The surface this antibody Fv covers is a patch of mostly β-strands and connecting loops on an IDEAL domain-containing protein from Bacillaceae. All structures and binding outcomes here are computed predictions, and none has been measured.

Target: MLHSYFAVVHPSTLEARYFKNTKVNKLTLHEGDHLHITDQGFYKNGEGWFILTYINEITHVYMSFADIDSYIEKKLLMNAADIEMKASLWQKQIDQALSERNREWFTFVSRKLASLKLANW

Starting antibody: VH: EVQLVESGGGLIQPGGSLRLSCSASEFSISEHVMTWVRQAPGKGLEWVSIITAFGKTYYADSVKGRFSISRDDSRNTLYLQMNSLRAEDTAVYYCARIPRPSVSPGQPPTEGIWGQGTMVTVSS VL: QSALTQPPSASGSPGQSVTISCTGTRSDDDDDFVVSWYQQHPGKAPKLIISEVDVRQSGVPARFSGSKSGNRASLTVSGLQTEDEADYYCSSWDEARRKLVFGTGTKVTVL

The two are predicted to dock like this:
Amino acid sequence: MLHSYFAVVHPSTLEARYFKNTKVNKLTLHEGDHLHITDQGFYKNGEGWFILTYINEITHVYMSFADIDSYIEKKLLMNAADIEMKASLWQKQIDQALSERNREWFTFVSRKLASLKLANW
Amino acid sequence: EVQLVESGGGLIQPGGSLRLSCSASEFSISEHVMTWVRQAPGKGLEWVSIITAFGKTYYADSVKGRFSISRDDSRNTLYLQMNSLRAEDTAVYYCARIPRPSVSPGQPPTEGIWGQGTMVTVSS
Amino acid sequence: QSALTQPPSASGSPGQSVTISCTGTRSDDDDDFVVSWYQQHPGKAPKLIISEVDVRQSGVPARFSGSKSGNRASLTVSGLQTEDEADYYCSSWDEARRKLVFGTGTKVTVL
């Protein structure tokens, strides 16, 4: 139930469909955006479920559940607990890479951690 | 009564600093989107800054790098730190709670409320 | 930084209607244009009267109504009363630019 908070962790933009004023529109989500996916929604014939979603706590739209679910499956949206856990794991990998003087591994892990920090709560 | 009360305004010379406070009654500021809005004498409303419940901050271009919004949850108080003040920063500063629709069945919407403002005058 | 465009003034006699426009900077039929309306009497703080284009706030008389078409929103004050004489501002959050934008303001005079 409390896994309704997600962040965009993809390093580029994502496109998401939303329903407003009787039609389906598209919006752009950016790395680090926070989504609060609520339990309020409706089904639109031919288009699927749309769920009331807050973007960065200010903007709200009925966002396509199919898009949300797909991005969660692809790990382009991650919930807050998963972000915290992965950030901790990547921080440990940075410390190890420095200890071992592994430049390639340090560069890779540093980019992963930077992406998660943009999404951090 | 749900209310917001600003304080900390006054007369300051250009280049100086001030910190504004906004005390909230009968609701927790940590659970809401809070904003500062200013109004120069005889002018319209100008947005200054927002802090969200999760702590994301946003600033108007005119104050970015000089002003900092923050809150102290234990004191239920919103702050605006204003540095490198300029004459054009002269205004009444209001704090406000941003309204929000209900997110769950049976939960009432959050209404928007404004404080009465505090005057900041930047003059030599 | 752009502001939402409002007429600088509007007037009407008691009992008449006044409509104030609020126009965004986008030129297409923008379904994402969502406005709030504020009333400010002289010397007083602004008061939110309408949010979400057309949702009246608690204690706001039914003679206040809002609407929109594309990038243009309107506040209508019907059955004007002397206490409706005030400045009126619209506002909208621009998610793409992360900015809250206010309108230029409209002074309503009751003749």

Numbering runs sequentially along each chain. Every variant is made from the best design so far, called the parent, and compared with it.

What follows from heavy-chain A53Y, K56D and P101F with light-chain R98T? In CDR-H2, A53's backbone hydrogen-bonds to target E57, while K56 bonds to the target's G32 backbone and rests on H34 and N56. P101 in CDR-H3 meets target Y54 and H60, and R98 in CDR-L3 salt-bridges target D33.

Predicted affinity is far lower, and no reliable pose emerges. Removing two positive charges and adding a negative one near acidic target residues may be responsible.

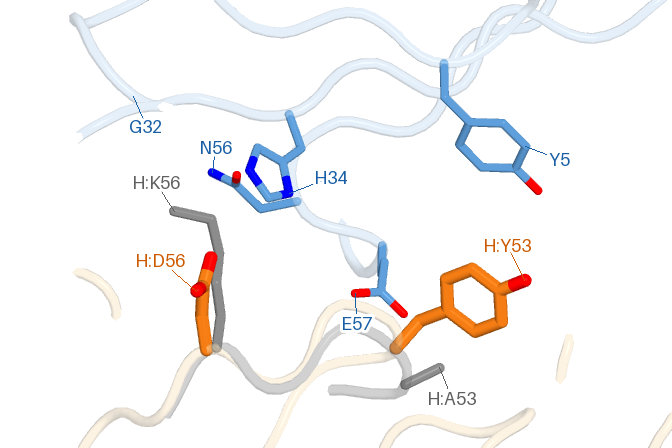
Heavy-chain K56D and A53Y are laid onto the parent's pose near target G32, H34, N56 and E57, with old side chains gray, new ones orange and target residues blue. Only one of the repeated predictions is pictured each time, with dashes for its possible hydrogen bonds; the text follows the consensus of the predictions, so the two can differ.

How do heavy-chain T52K, A53P and S104T fare with light-chain E95D? T52 and A53 both hydrogen-bond to target E57, and S104 grazes target D39 and Q40. E95 bonds to target N56 and T59 but lies near the like-charged D33.

The calculation strongly disfavors this variant and leaves its placement uncertain. Proline has no backbone NH and lysine is much longer than threonine, so the grip on target E57 plausibly suffers.

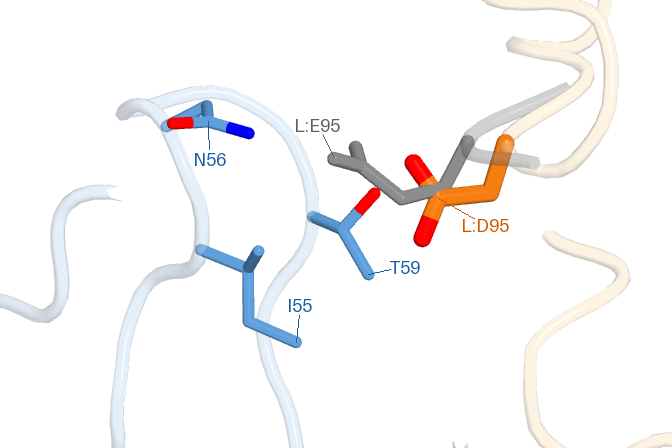
Light-chain E95D is laid onto the parent's pose beside target I55, N56 and T59.

What about heavy-chain I50L, T52G, P101A and S104F? I50 lies against target I58, T52 holds target E57, P101 covers target Y54 and H60, and S104 is peripheral.

Predicted affinity decreases. L50 still meets target I58 and F104 reaches target H36, but G52 and A101 only brush their partners. The lost hydroxyl and ring probably outweigh the added contact.

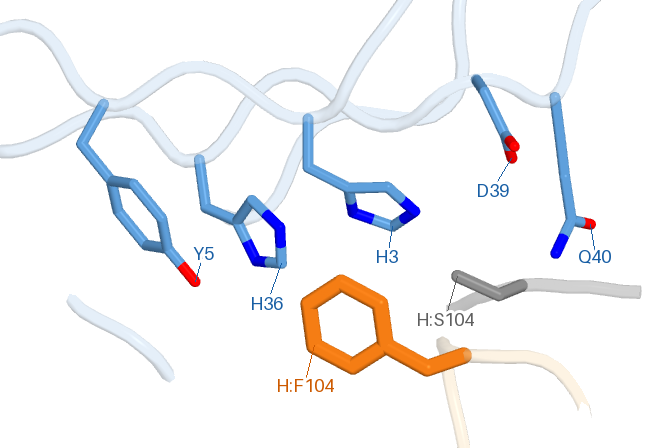
Heavy-chain S104F is shown with target H36, D39 and Q40.

What happens with heavy-chain F54P and light-chain R98K? F54 sits against target Y5, E57 and W121, and its backbone bonds to E57. R98 pairs with target D33.

Predicted affinity falls steeply, with no dependable pose. Lysine retains the charge, so the likelier cause is proline, which removes both an aromatic ring and a backbone donor.

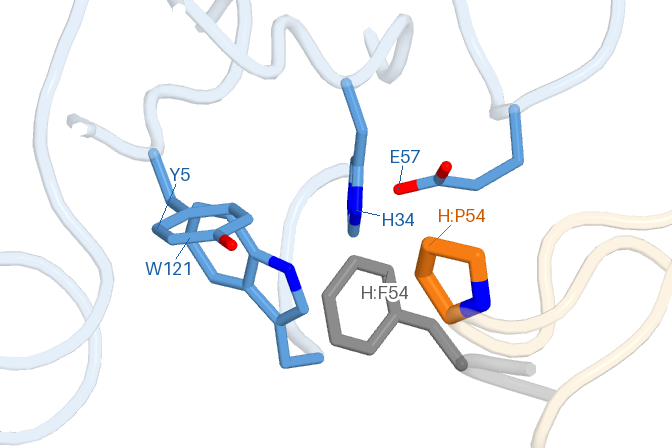
Heavy-chain F54P is shown with target Y5, E57 and W121.

How does CDR-H3 respond to heavy-chain R100Y and S102G? R100 hydrogen-bonds to target H36 and leans on target Y54, while S102's backbone bonds to target Q40.

The pair is disfavored by the calculation. Y100 finds no lasting partner and G102 merely skims target Y54. Tyrosine seems unable to replace arginine's reach, and glycine may loosen the loop.

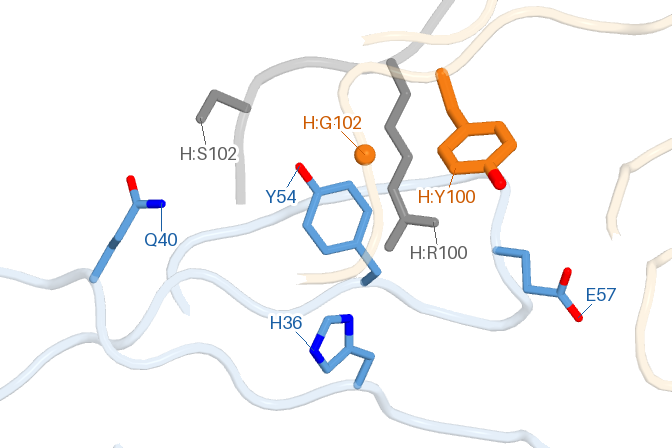
Heavy-chain R100Y and S102G are shown with target H36, Q40, Y54 and E57.

What do heavy-chain V33K and Y58W do? V33 in CDR-H1 touches target E57 and I58, and Y58 in CDR-H2 also rests on target I58.

Predicted affinity is about the same, and the parent is retained. K33 bonds to the target's E57 backbone and W58 spans target N56 and I58. Heavy-chain R100 and P101 stop packing against target Y54, so gains and losses may cancel.

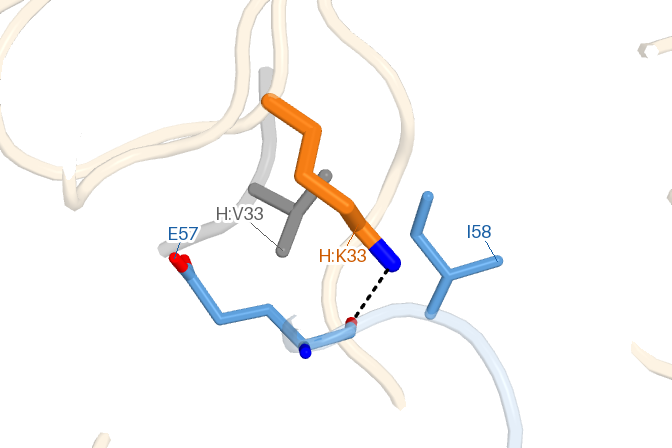
Heavy-chain V33K is shown with target E57 and I58.

Where do heavy-chain I50A, F54Y and R100W lead with light-chain V34E? I50 contacts target I58, F54 target Y5, E57 and W121, and R100 target H36 and Y54. V34 in CDR-L1 grazes target K20.

The result is lower predicted affinity. Y54 keeps phenylalanine's contacts, W100 moves onto target E57 and I58, and E34 salt-bridges target K20. However, A50 loses target I58 and the bonds to target H36 and H60 disappear, which probably costs more.

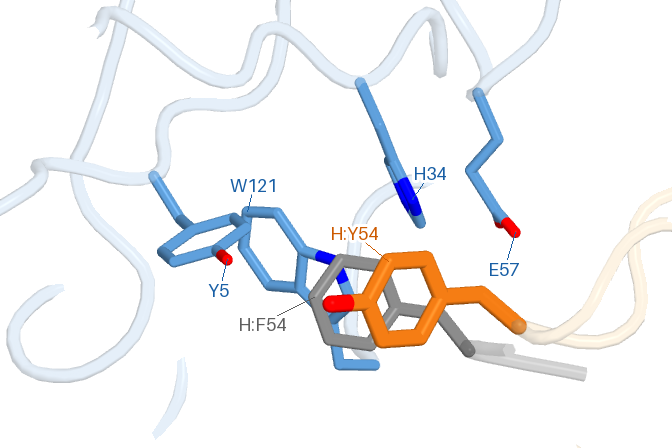
Heavy-chain F54Y is shown with target Y5, E57 and W121.

What comes of heavy-chain T52N and light-chain W93I? T52 hydrogen-bonds to target E57, and W93 in CDR-L3 presses on target I58.

Predicted affinity drops sharply, and the complex cannot be modelled with confidence. Asparagine may misplace the hydrogen bond, or isoleucine may leave a gap where the broad indole ring was.

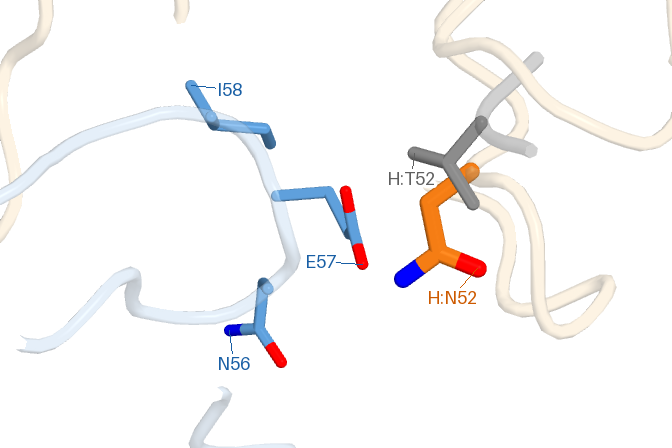
Heavy-chain T52N is shown with target N56, E57 and I58.

How do heavy-chain I50M and P105L combine with light-chain D32T and E52K? I50 meets target I58 and P105 skims target D39 and Q40. D32 hydrogen-bonds to target Y18, and E52 in CDR-L2 to target H60.

The calculation disfavors the combination. M50 and T32 retain only faint contact, while L105 and K52 have no steady partner. Light-chain D31 takes over the bond to target Y18, apparently without making up the loss.

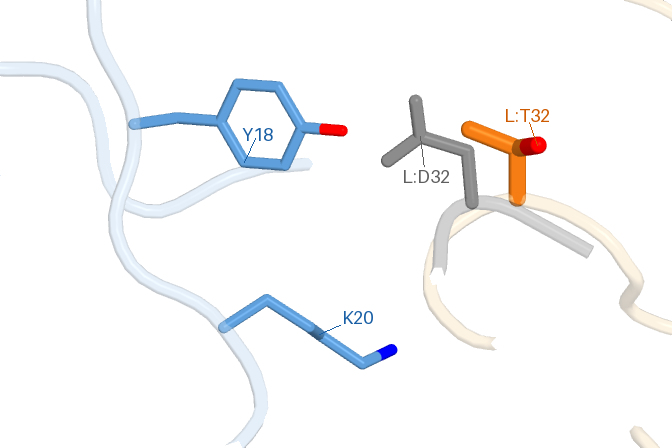
Light-chain D32T is shown with target Y18 and K20.

What is the effect of heavy-chain Y58F and light-chain F33L? Y58 rests on target I58, while F33 in CDR-L1 has no persistent target contact.

Predicted affinity is far higher, and this variant becomes the parent. F58 lies against target N56 and I58, L33 remains out of contact, and light-chain R98 now packs against and bonds to target H30. Dropping the hydroxyl may let the ring settle better, or leucine may reshape its loop. Neither edit is isolated, and the contacts do not explain so large a gain.

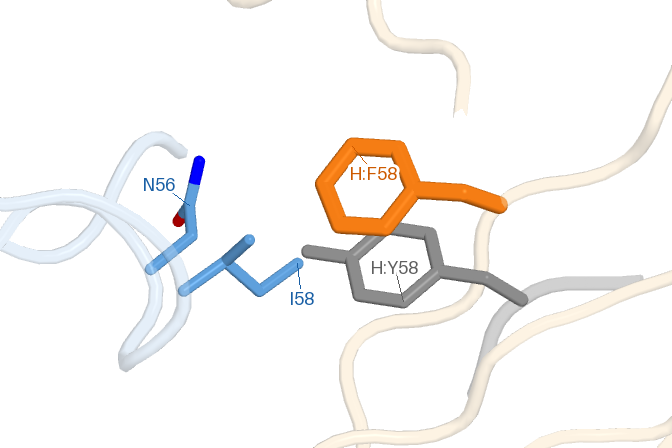
Heavy-chain Y58F is shown with target N56 and I58.

What follows from heavy-chain T52D and F54Y with light-chain D30G and D32H? T52 bonds to target E57 and now touches target I58, and F54 keeps its place against target Y5, E57 and W121. D30 has no steady partner, and D32 brushes target K20 and N21.

Predicted affinity decreases greatly. Although Y54 bonds to target E57 and H32 meets target K20, both D52 and heavy-chain A53 lose their bonds to E57. Repulsion between the two carboxylates is a likely cause.

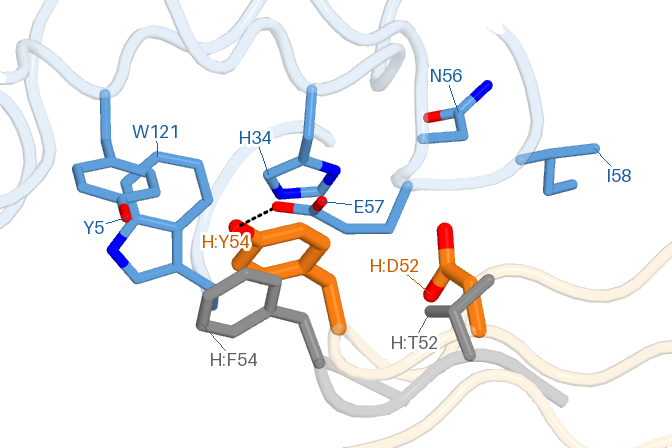
Heavy-chain F54Y and T52D are shown with target Y5, H34, N56, E57 and W121.

How does heavy-chain V103P fare with light-chain D29H, V34Y and E95Q? V103 contacts target H36, Q40 and Y54. D29 has no lasting contact, V34 grazes target K20, and E95 sits near the like-charged target D33.

This variant is favored by the calculation and becomes the parent. The pose shifts and P103 makes little contact, but H29 bonds to target E15, Y34 to target H60, and Q95 to the target's D33 and T28 backbone. Light-chain L33 now reaches target Y18. Swapping an acid for an amide probably turns repulsion into a hydrogen bond, though the four edits share the credit.

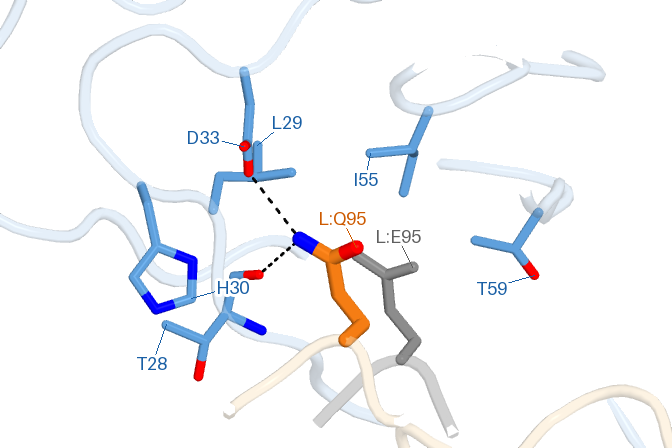
Light-chain E95Q is shown with target T28, H30, D33 and T59.

What about heavy-chain V33T and F58L with light-chain L33F and Y34H? V33 touches target E57, and F58 target N56 and I58. L33 contacts target Y18, K20 and V61, while Y34 holds target H60.

Predicted affinity is much lower. The pose moves, and although T33 bonds to the target's E57 backbone, the other three new residues lose steady contact. Heavy-chain A53 and F54 also release E57. Poorer shape matching in both chains may dislodge the antibody.

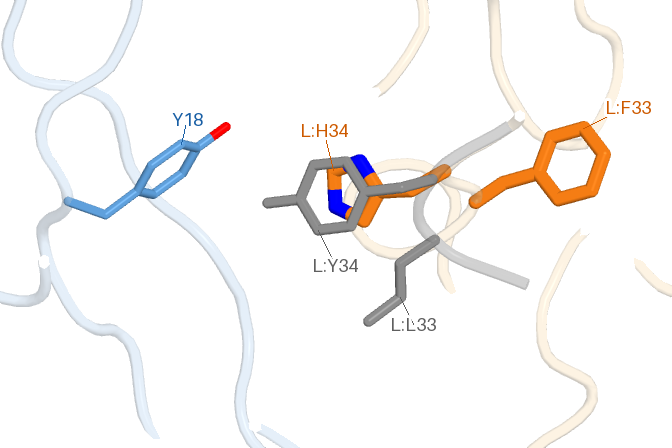
Light-chain Y34H and L33F are shown near target Y18, with the parent laid onto the new pose.

What do heavy-chain F54Y and F58L do with light-chain D28S and Q95G? F54 meets target Y5, E57 and W121, and F58 target N56 and I58. D28 skims target K26, and Q95 bonds to target T28 and D33.

The calculation strongly disfavors them. Y54 preserves the old contacts, but L58 only grazes target I58, S28 and G95 lack partners, and heavy-chain K56 lets go of target G32 and N56. Losing the ring at 58 and the amide at 95 probably matters most.

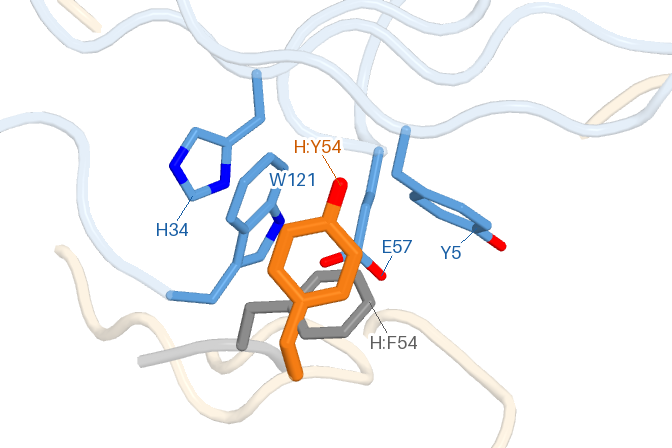
Heavy-chain F54Y is shown with target Y5, E57 and W121.

The best design carries heavy-chain Y58F and V103P with light-chain D29H, F33L, V34Y and E95Q. Its interface is confidently modelled, and its predicted affinity is far higher than the starting antibody's.

Final antibody: VH: EVQLVESGGGLIQPGGSLRLSCSASEFSISEHVMTWVRQAPGKGLEWVSIITAFGKTFYADSVKGRFSISRDDSRNTLYLQMNSLRAEDTAVYYCARIPRPSPSPGQPPTEGIWGQGTMVTVSS VL: QSALTQPPSASGSPGQSVTISCTGTRSDHDDDLYVSWYQQHPGKAPKLIISEVDVRQSGVPARFSGSKSGNRASLTVSGLQTEDEADYYCSSWDQARRKLVFGTGTKVTVL

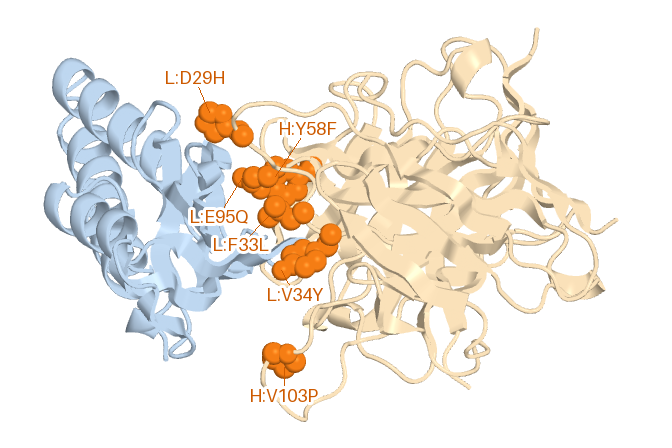
The final complex shows the target pale blue, the binder pale orange and the changed side chains as orange spheres.

The predictions favor a binder built around target E57 and I58. E57 takes hydrogen bonds from heavy-chain T52 and the backbones of A53 and F54, plus a salt bridge from R100 in the final pose. I58 suits a hydrophobic surround of heavy-chain I50, an aromatic ring at heavy-chain 58 and light-chain W93, while heavy-chain F54 covers target Y5 and W121. Near target D33, the predictions favor a neutral amide at light-chain 95 and arginine at 98. Light-chain H29, L33 and Y34 extend the interface to target E15, Y18 and H60.

Disfavored variants suggest avoiding proline at heavy-chain 53 or 54, replacements for heavy-chain T52, leucine at heavy-chain 58, and added acids near target E57 or D33. Because these edits always came with others, each preference remains an inference.